# Substitutions in a minibinder against a ricin B lectin domain-containing protein

Target, a ricin B lectin domain-containing protein from leotiomyceta (possibly a single domain of it): MPGPADGVYYIRNVATQTAVTADTSSPNPKLVGSQLRWDRLKAQKFAVKTIDKDIYIITHVETGRVVDLFNSEAKNLTPIITFPLHWGKNQKWEFASTGSANTYSIKSVSSGGYLDLTGSNPADGTAIINYQGTGNNNQKWEFQAV

Starting design, a 77-residue minibinder: DDEEDIESMREYLKMAKAGVFDLSPEAERLFEEFLAARLRGESQEVLKRLDREHNRAQLKHLGKNNKGWREVYRRAR

The two are predicted to dock like this:
């Protein structure tokens, strides 16, 4: 089952409809879930590029930094951040279909953990973390082409 | 940058009208006013007020329609 075509997307959590958002106020900001807003769209655009079968690099368009598992730590609750591309396994992500259109789980090649919106919390600024696979909707992400 | 902002506002409204995310009819109408005011060159005071009114309407909508979201939202504070 193919993942998304290479391109630019808003990436929204299935549980909350909030979008992956990078805070650009620090060099390597944590990724958070926040509502789509007209004045946030630049921070909410991610370029997805296939580098091998079902393996992707995810680039934050505004900053050019890639989605990165902090220090390659495999433990639950480890932050997901943006960081300069260095091609480590902690910057490589395996997408798998969830059975719904344009919707995927996103698993770290480094840890085997998933992109997880903490507590399925719809509040702006909710942390996106590495967490063991649960099958819950807060680990499912819908890709909306820009 | 006015052109970039207007482009973003148009993109946001287009997604809302296509049902990409849940925007209440009141919040959508207020955002349309906001965009129109921006295009007319209204003052920053008017634009900030309309953006706040739009955002307030949307937050009220989310609070009414999702009690579970309200409880989760409070816990996240």
């Amino acid at each position: 089952m193919p993942g998304p075509a290479d391109g630019v997307y808003y990436i929204r959590n299935v549980a909350t409809q909030t979008a992956v958002t990078a805070d650009t106020s620090s060099p390597n900001p944590k990724l958070v879930g926040s509502q789509l807003r007209w004045d946030r769209l630049k921070a909410q655009k991610f370029a997805v590029k296939t580098i091998d079968k079902d393996i992707y690099i995810i680039t934050h368009v505004e900053t050019g930094r890639v989605v990165d598992l902090f220090n390659s730590e495999a433990k639950n609750l480890t932050p997901i951040i943006t960081f300069p591309l260095h091609w480590g396994k902690n910057q490589k992500w395996e997408f798998a279909s969830t059975g719904s259109a344009n919707t995927y789980s996103i698993k770290s090649v480094s840890s085997g953990g998933y992109l997880d919106l903490t507590g399925s919390n719809p509040a702006d600024g909710t942390a996106i973390i590495n967490y063991q696979g649960t099958g819950n909707n807060n680990q499912k992400w819908e890709f909306q082409a820009v | 940058d006015d052109e970039e902002d207007i482009e973003s506002m148009r993109e946001y409204l287009k997604m809302a009208k296509a049902g990409v995310f849940d925007l209440s009819p009141e919040a959508e109408r207020l955002f349309e006013e906001f965009l129109a005011a921006r295009l007319r060159g209204e003052s920053q005071e008017v634009l900030k007020r309309l953006d706040r009114e739009h955002n307030r309407a949307q937050l009220k909508h989310l609070g009414k329609n999702n009690k579970g979201w309200r409880e989760v939202y409070r816990r996240a504070r």

All structures and outcomes below are computational predictions, untested by experiment.

## A76E

A76E, in helix 4 of the binder, is predicted to be neutral. Neither alanine nor glutamate keeps a steady contact with the target, which probably explains the tolerance for a new charge. Elsewhere, binder S8 gains packing on target W38, while binder E4 loses its packing on target K42. The starting design remains the best so far.

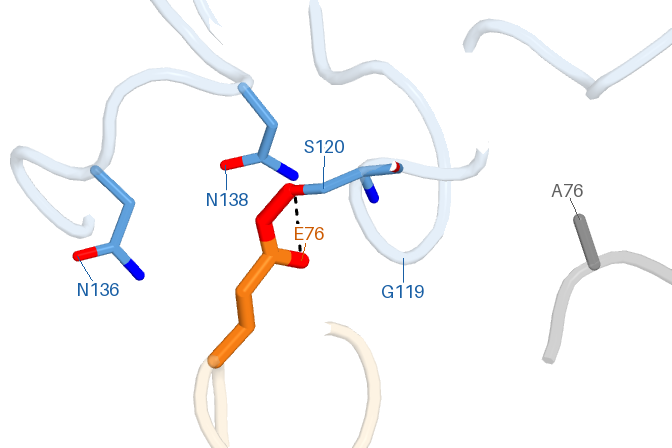
A76E near target G119, S120, N136 and N138, with the old binder laid onto the new pose, the old side chain in gray, the new one in orange and target residues in blue. Each close-up shows one of several predicted models, with close polar atoms joined by dashes; some don't hold up in repeat predictions, and the text doesn't count them.

## D5E and D51E

Together, D5E in helix 1 and D51E in helix 3 are predicted to be highly deleterious. Binder D5 packs against target W38. Binder D51 forms a salt bridge with target R37 and a hydrogen bond to W38, despite lying near the like-charged target D39. The mutant has no reliable pose. Both substitutions preserve charge, so added length may be the problem, at either position or both.

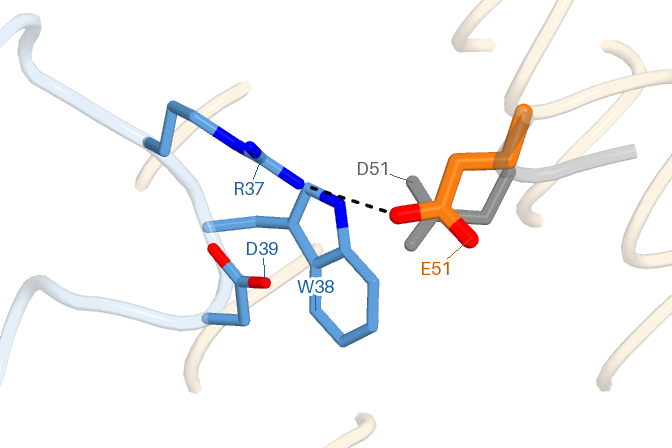
D51E with target R37, W38 and D39.

## M9W and L62H

The mutant combining M9W in helix 1 with L62H in helix 3 is also predicted to be very harmful. Binder M9 rests against target W38, whereas L62 only grazes target Q35. After the change, the binder cannot be placed with confidence. A rigid indole may not fit where a flexible methionine does, though the histidine could also be responsible.

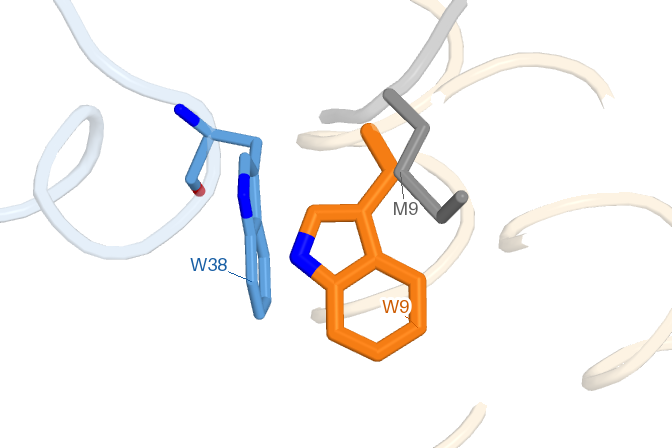
M9W with target W38.

## E11Y and V72L

Pairing E11Y in helix 1 with V72L in helix 4 is predicted to be harmful. Binder E11 hydrogen-bonds to target Y10, packs on Y10 and L41, and forms a salt bridge with K45. Binder V72 only brushes target G119 and N121. The mutant's pose is uncertain. Tyrosine cannot supply the salt bridge, a plausible cost that cannot be separated from the effect of the leucine.

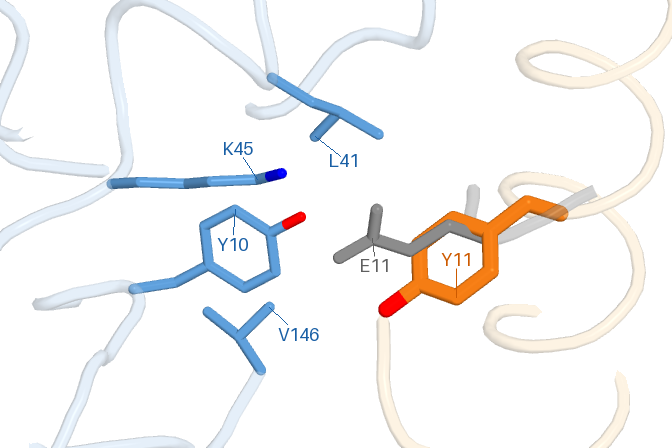
E11Y with target Y10, L41, K45 and V146.

## W69Y and V72A

W69Y and V72A, both in helix 4, are jointly predicted to be highly beneficial. Like the tryptophan, binder Y69 packs on target P122, but its hydroxyl also allows a hydrogen bond to the backbone of target T16. A72 has no steady contact, where valine had only marginal ones. Binder S8 gains packing on target W38, while binder E4 and Y12 stop packing on target K42 and L36, respectively.

The new hydrogen bond is an attractive explanation, although this mutant alone cannot apportion the credit. Both substitutions are carried forward in the best design so far.

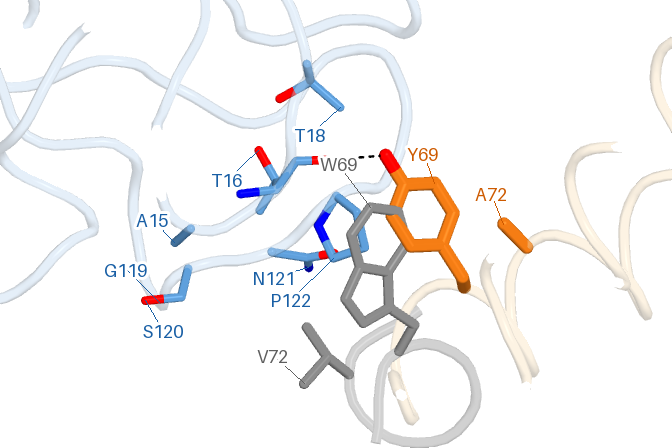
W69Y and V72A with target A15, T16, T18, G119, S120, N121 and P122.

## E11A and Y69A

A large deleterious effect is predicted for E11A in helix 1 combined with Y69A in helix 4. Binder A11 loses the bonds to target Y10 and K45 and hardly reaches L41, while A69 keeps neither the T16 hydrogen bond nor the P122 packing. The pose shifts, and binder N55 loses a hydrogen bond to target Q35. New packing of binder E4, V20 and F21 on target K42, R12 and Q17, respectively, apparently cannot make up for the two truncated side chains.

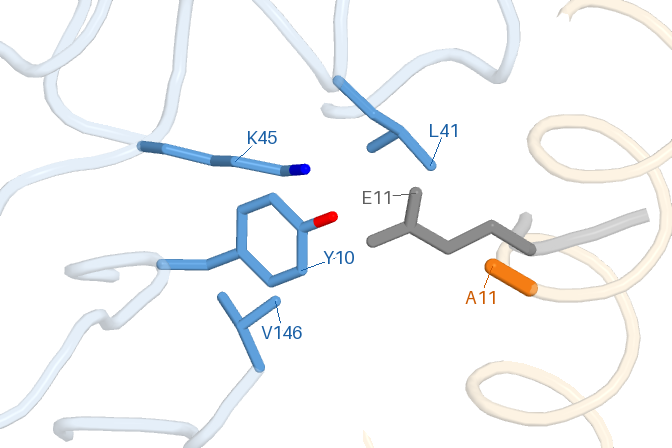
E11A with target Y10, L41, K45 and V146.

## F31M and N66E

F31M in helix 2, made with N66E in the loop before helix 4, is predicted to be strongly harmful. Binder F31 packs on target W38, and N66 makes only glancing contact with target A15 and P122. No dependable pose emerges for the mutant. The tryptophan may need a flat aromatic partner, or a new charge may be unwelcome beside two nonpolar residues.

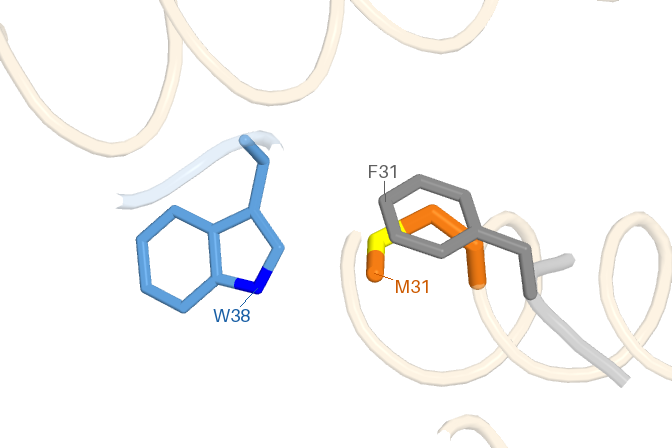
F31M with target W38.

## Y12E and M15K

Introducing Y12E and M15K into helix 1 is predicted to be severely deleterious. In the best design so far, binder Y12 lies against target R37 and W38, and binder M15 against target Y10 and L41. The mutant lacks a convincing pose. Both substitutions put charges on largely nonpolar packing surfaces, where shedding water is likely to be costly, but their individual effects are unknown.

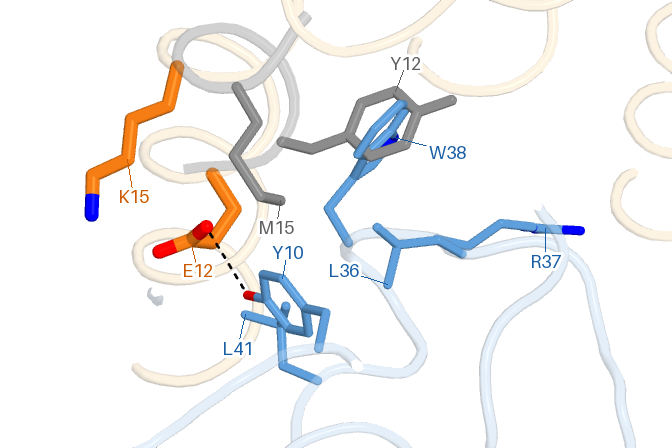
Y12E and M15K with target Y10, L36, R37, W38 and L41.

## E11D and R38L

The prediction for E11D in helix 1 with R38L in helix 2 is that the pair is harmful. Binder D11 loses the bonds to target Y10 and K45 and only skims L41. Binder R38 has a faint contact with target W38 that leucine does not maintain, and binder S8 also stops packing on that tryptophan. Aspartate keeps the charge but appears too short to reach glutamate's partners, although R38L may add to the loss.

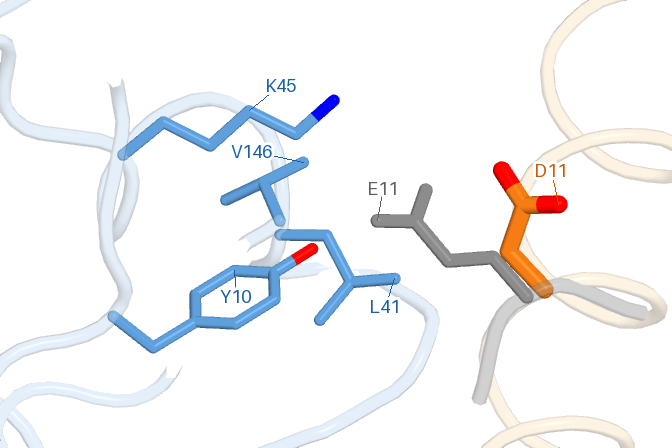
E11D with target Y10, L41, K45 and V146.

## D51G

On its own, D51G in helix 3 is predicted to be highly deleterious. Glycine makes no steady target contact, so the salt bridge to target R37 and the hydrogen bond to target W38 disappear. These bonds seem to outweigh any repulsion from target D39. Glycine may also destabilize the helix.

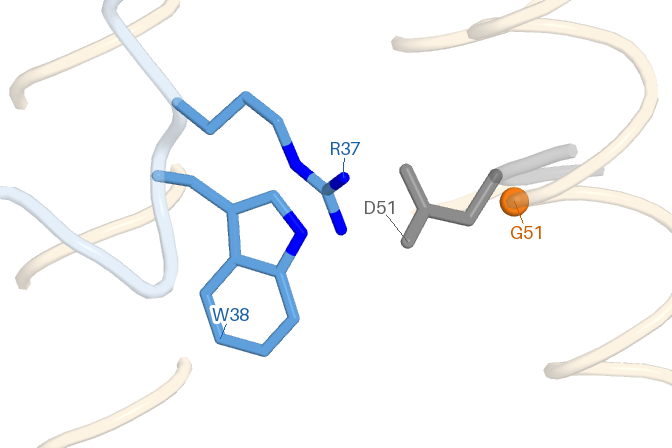
D51G with target R37 and W38.

## A72V

Restoring the original valine in helix 4 with A72V is predicted to be beneficial. Binder A72 has no steady contact, whereas V72 now packs on target P122 and A123, a nonpolar patch suited to a small branched side chain. In the starting design the same valine only brushed the target, so Y69 may help to position it. This mutant becomes the best design so far, and the result points to W69Y as the source of the earlier gain.

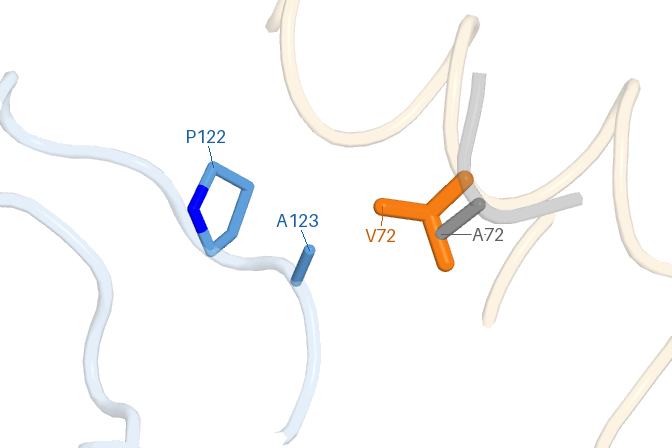
A72V with target P122 and A123.

## Y12F

Y12F, in helix 1, is predicted to be harmless but brings no clear gain. Binder F12 packs on target R37 and W38 as the tyrosine does, suggesting that the ring does the work and the hydroxyl is dispensable. The best design so far keeps Y12.

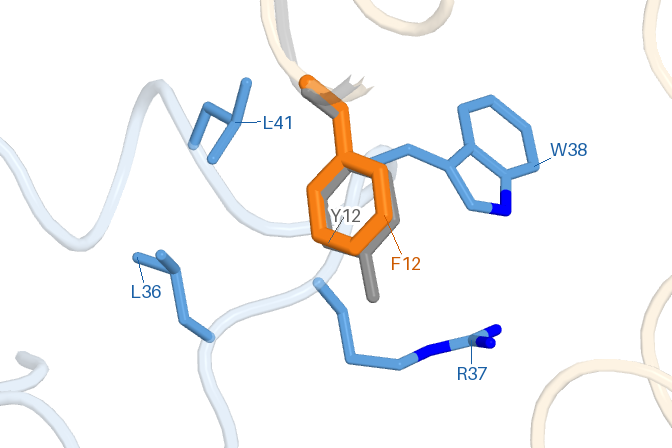
Y12F with target L36, R37, W38 and L41.

## N55S

The helix 3 substitution N55S is predicted to be very harmful. Binder N55 hydrogen-bonds to target Q35, but the shorter serine bonds to target R37 instead, and the pose shifts. Binder Y12 and L62 gain packing on target L36 and Q35, respectively. In helix 4, however, Y69 loses its bond to target T16, and V72 leaves target P122 and A123. The asparagine may therefore help hold the orientation that lets helix 4 engage.

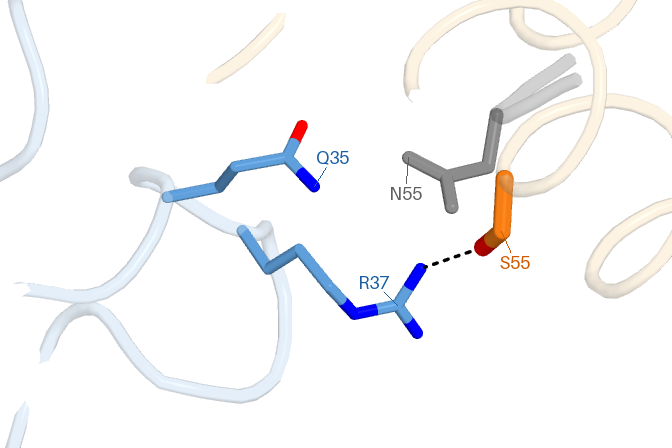
N55S with target Q35 and R37.

## V20N

A neutral effect is predicted for V20N, in the loop after helix 1. Valine and asparagine both pack on target Q144 and hydrogen-bond to target R12 through the binder's backbone. That bond needs no particular side chain, which may be why a polar residue serves about as well. V20 is retained.

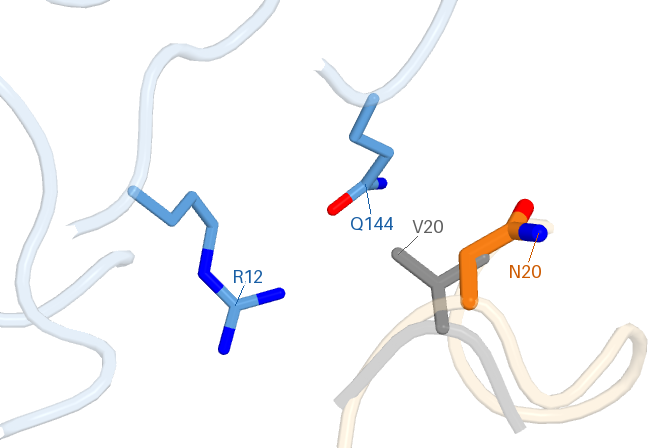
V20N with target R12 and Q144.

## D51F

D51F, in helix 3, is predicted to be strongly deleterious. The mutant yields no trustworthy pose, and phenylalanine cannot reproduce the aspartate's salt bridge to target R37 or its hydrogen bond to target W38. With glycine and a bulky ring both faring badly, loss of the carboxylate is the simplest shared explanation.

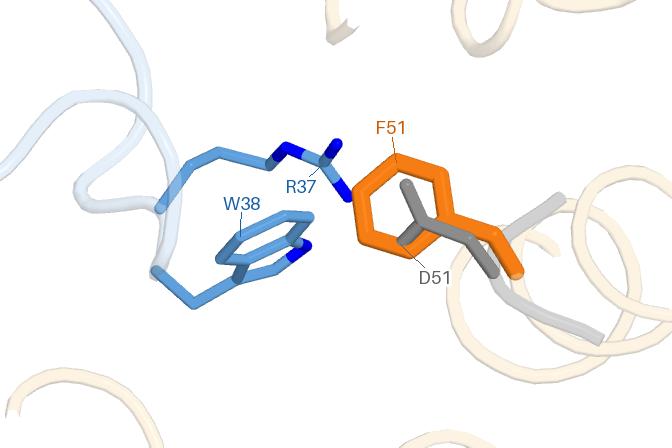
D51F with target R37 and W38, with the variant laid onto the earlier design's pose.

## V20I and N55V

Combining V20I in the loop after helix 1 with N55V in helix 3 is predicted to be highly harmful. Binder I20 preserves the contacts with target R12 and Q144. Binder V55 loses the hydrogen bond to target Q35 and only grazes R37. Binder D51 also loses its bond to target W38 and no longer lies close to target D39. Given the result for N55S, position 55 is the likelier cause, though it is not isolated here.

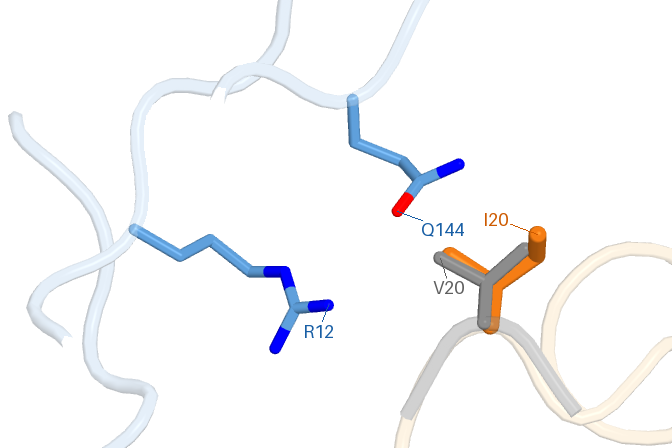
V20I with target R12 and Q144.

## Final design and target preferences

Best design overall: DDEEDIESMREYLKMAKAGVFDLSPEAERLFEEFLAARLRGESQEVLKRLDREHNRAQLKHLGKNNKGYREVYRRAR

Because position 72 returns to valine, this design differs from the start only by W69Y. That substitution is thus predicted to be highly beneficial by itself, and the interface is modelled with confidence.

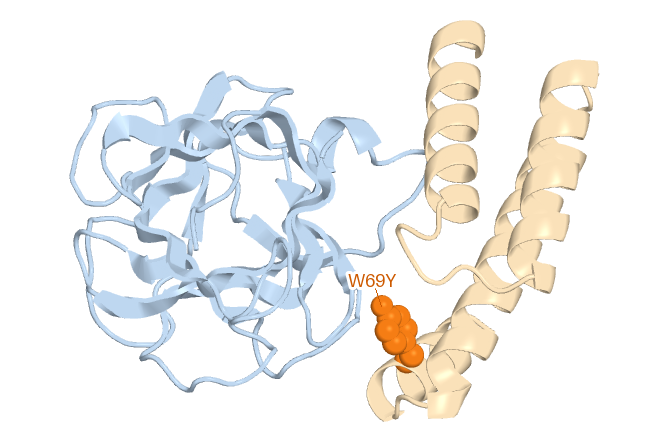
The final complex, with the target in pale blue, the binder in pale orange and the side chain that differs from the start as orange spheres.

The predictions favor a binder that surrounds target W38, here with D5, S8, M9, Y12, F31 and F34, while binder M15 covers target Y10 and L41 and binder F21 covers target L36. Either tyrosine or phenylalanine suits binder position 12.

They also favor polar side chains of the right reach: aspartate at binder position 51 for target R37 and W38, asparagine at 55 for target Q35, and probably glutamate at 11 for target Y10 and K45. Binder E4 adds a salt bridge to target K42. In helix 4, tyrosine at 69 is preferred, packing on target P122 and bonding to the T16 backbone, with valine at 72 against target P122 and A123. Binder position 20 tolerates asparagine, and position 76 tolerated glutamate in the starting design.

The predictions argue against removing the carboxylate at binder position 51 or shortening the side chain at 55. On the weaker evidence of paired substitutions, they also disfavor replacing E11, lengthening D51, enlarging M9, removing the ring of F31, or placing charges at binder positions 12 and 15.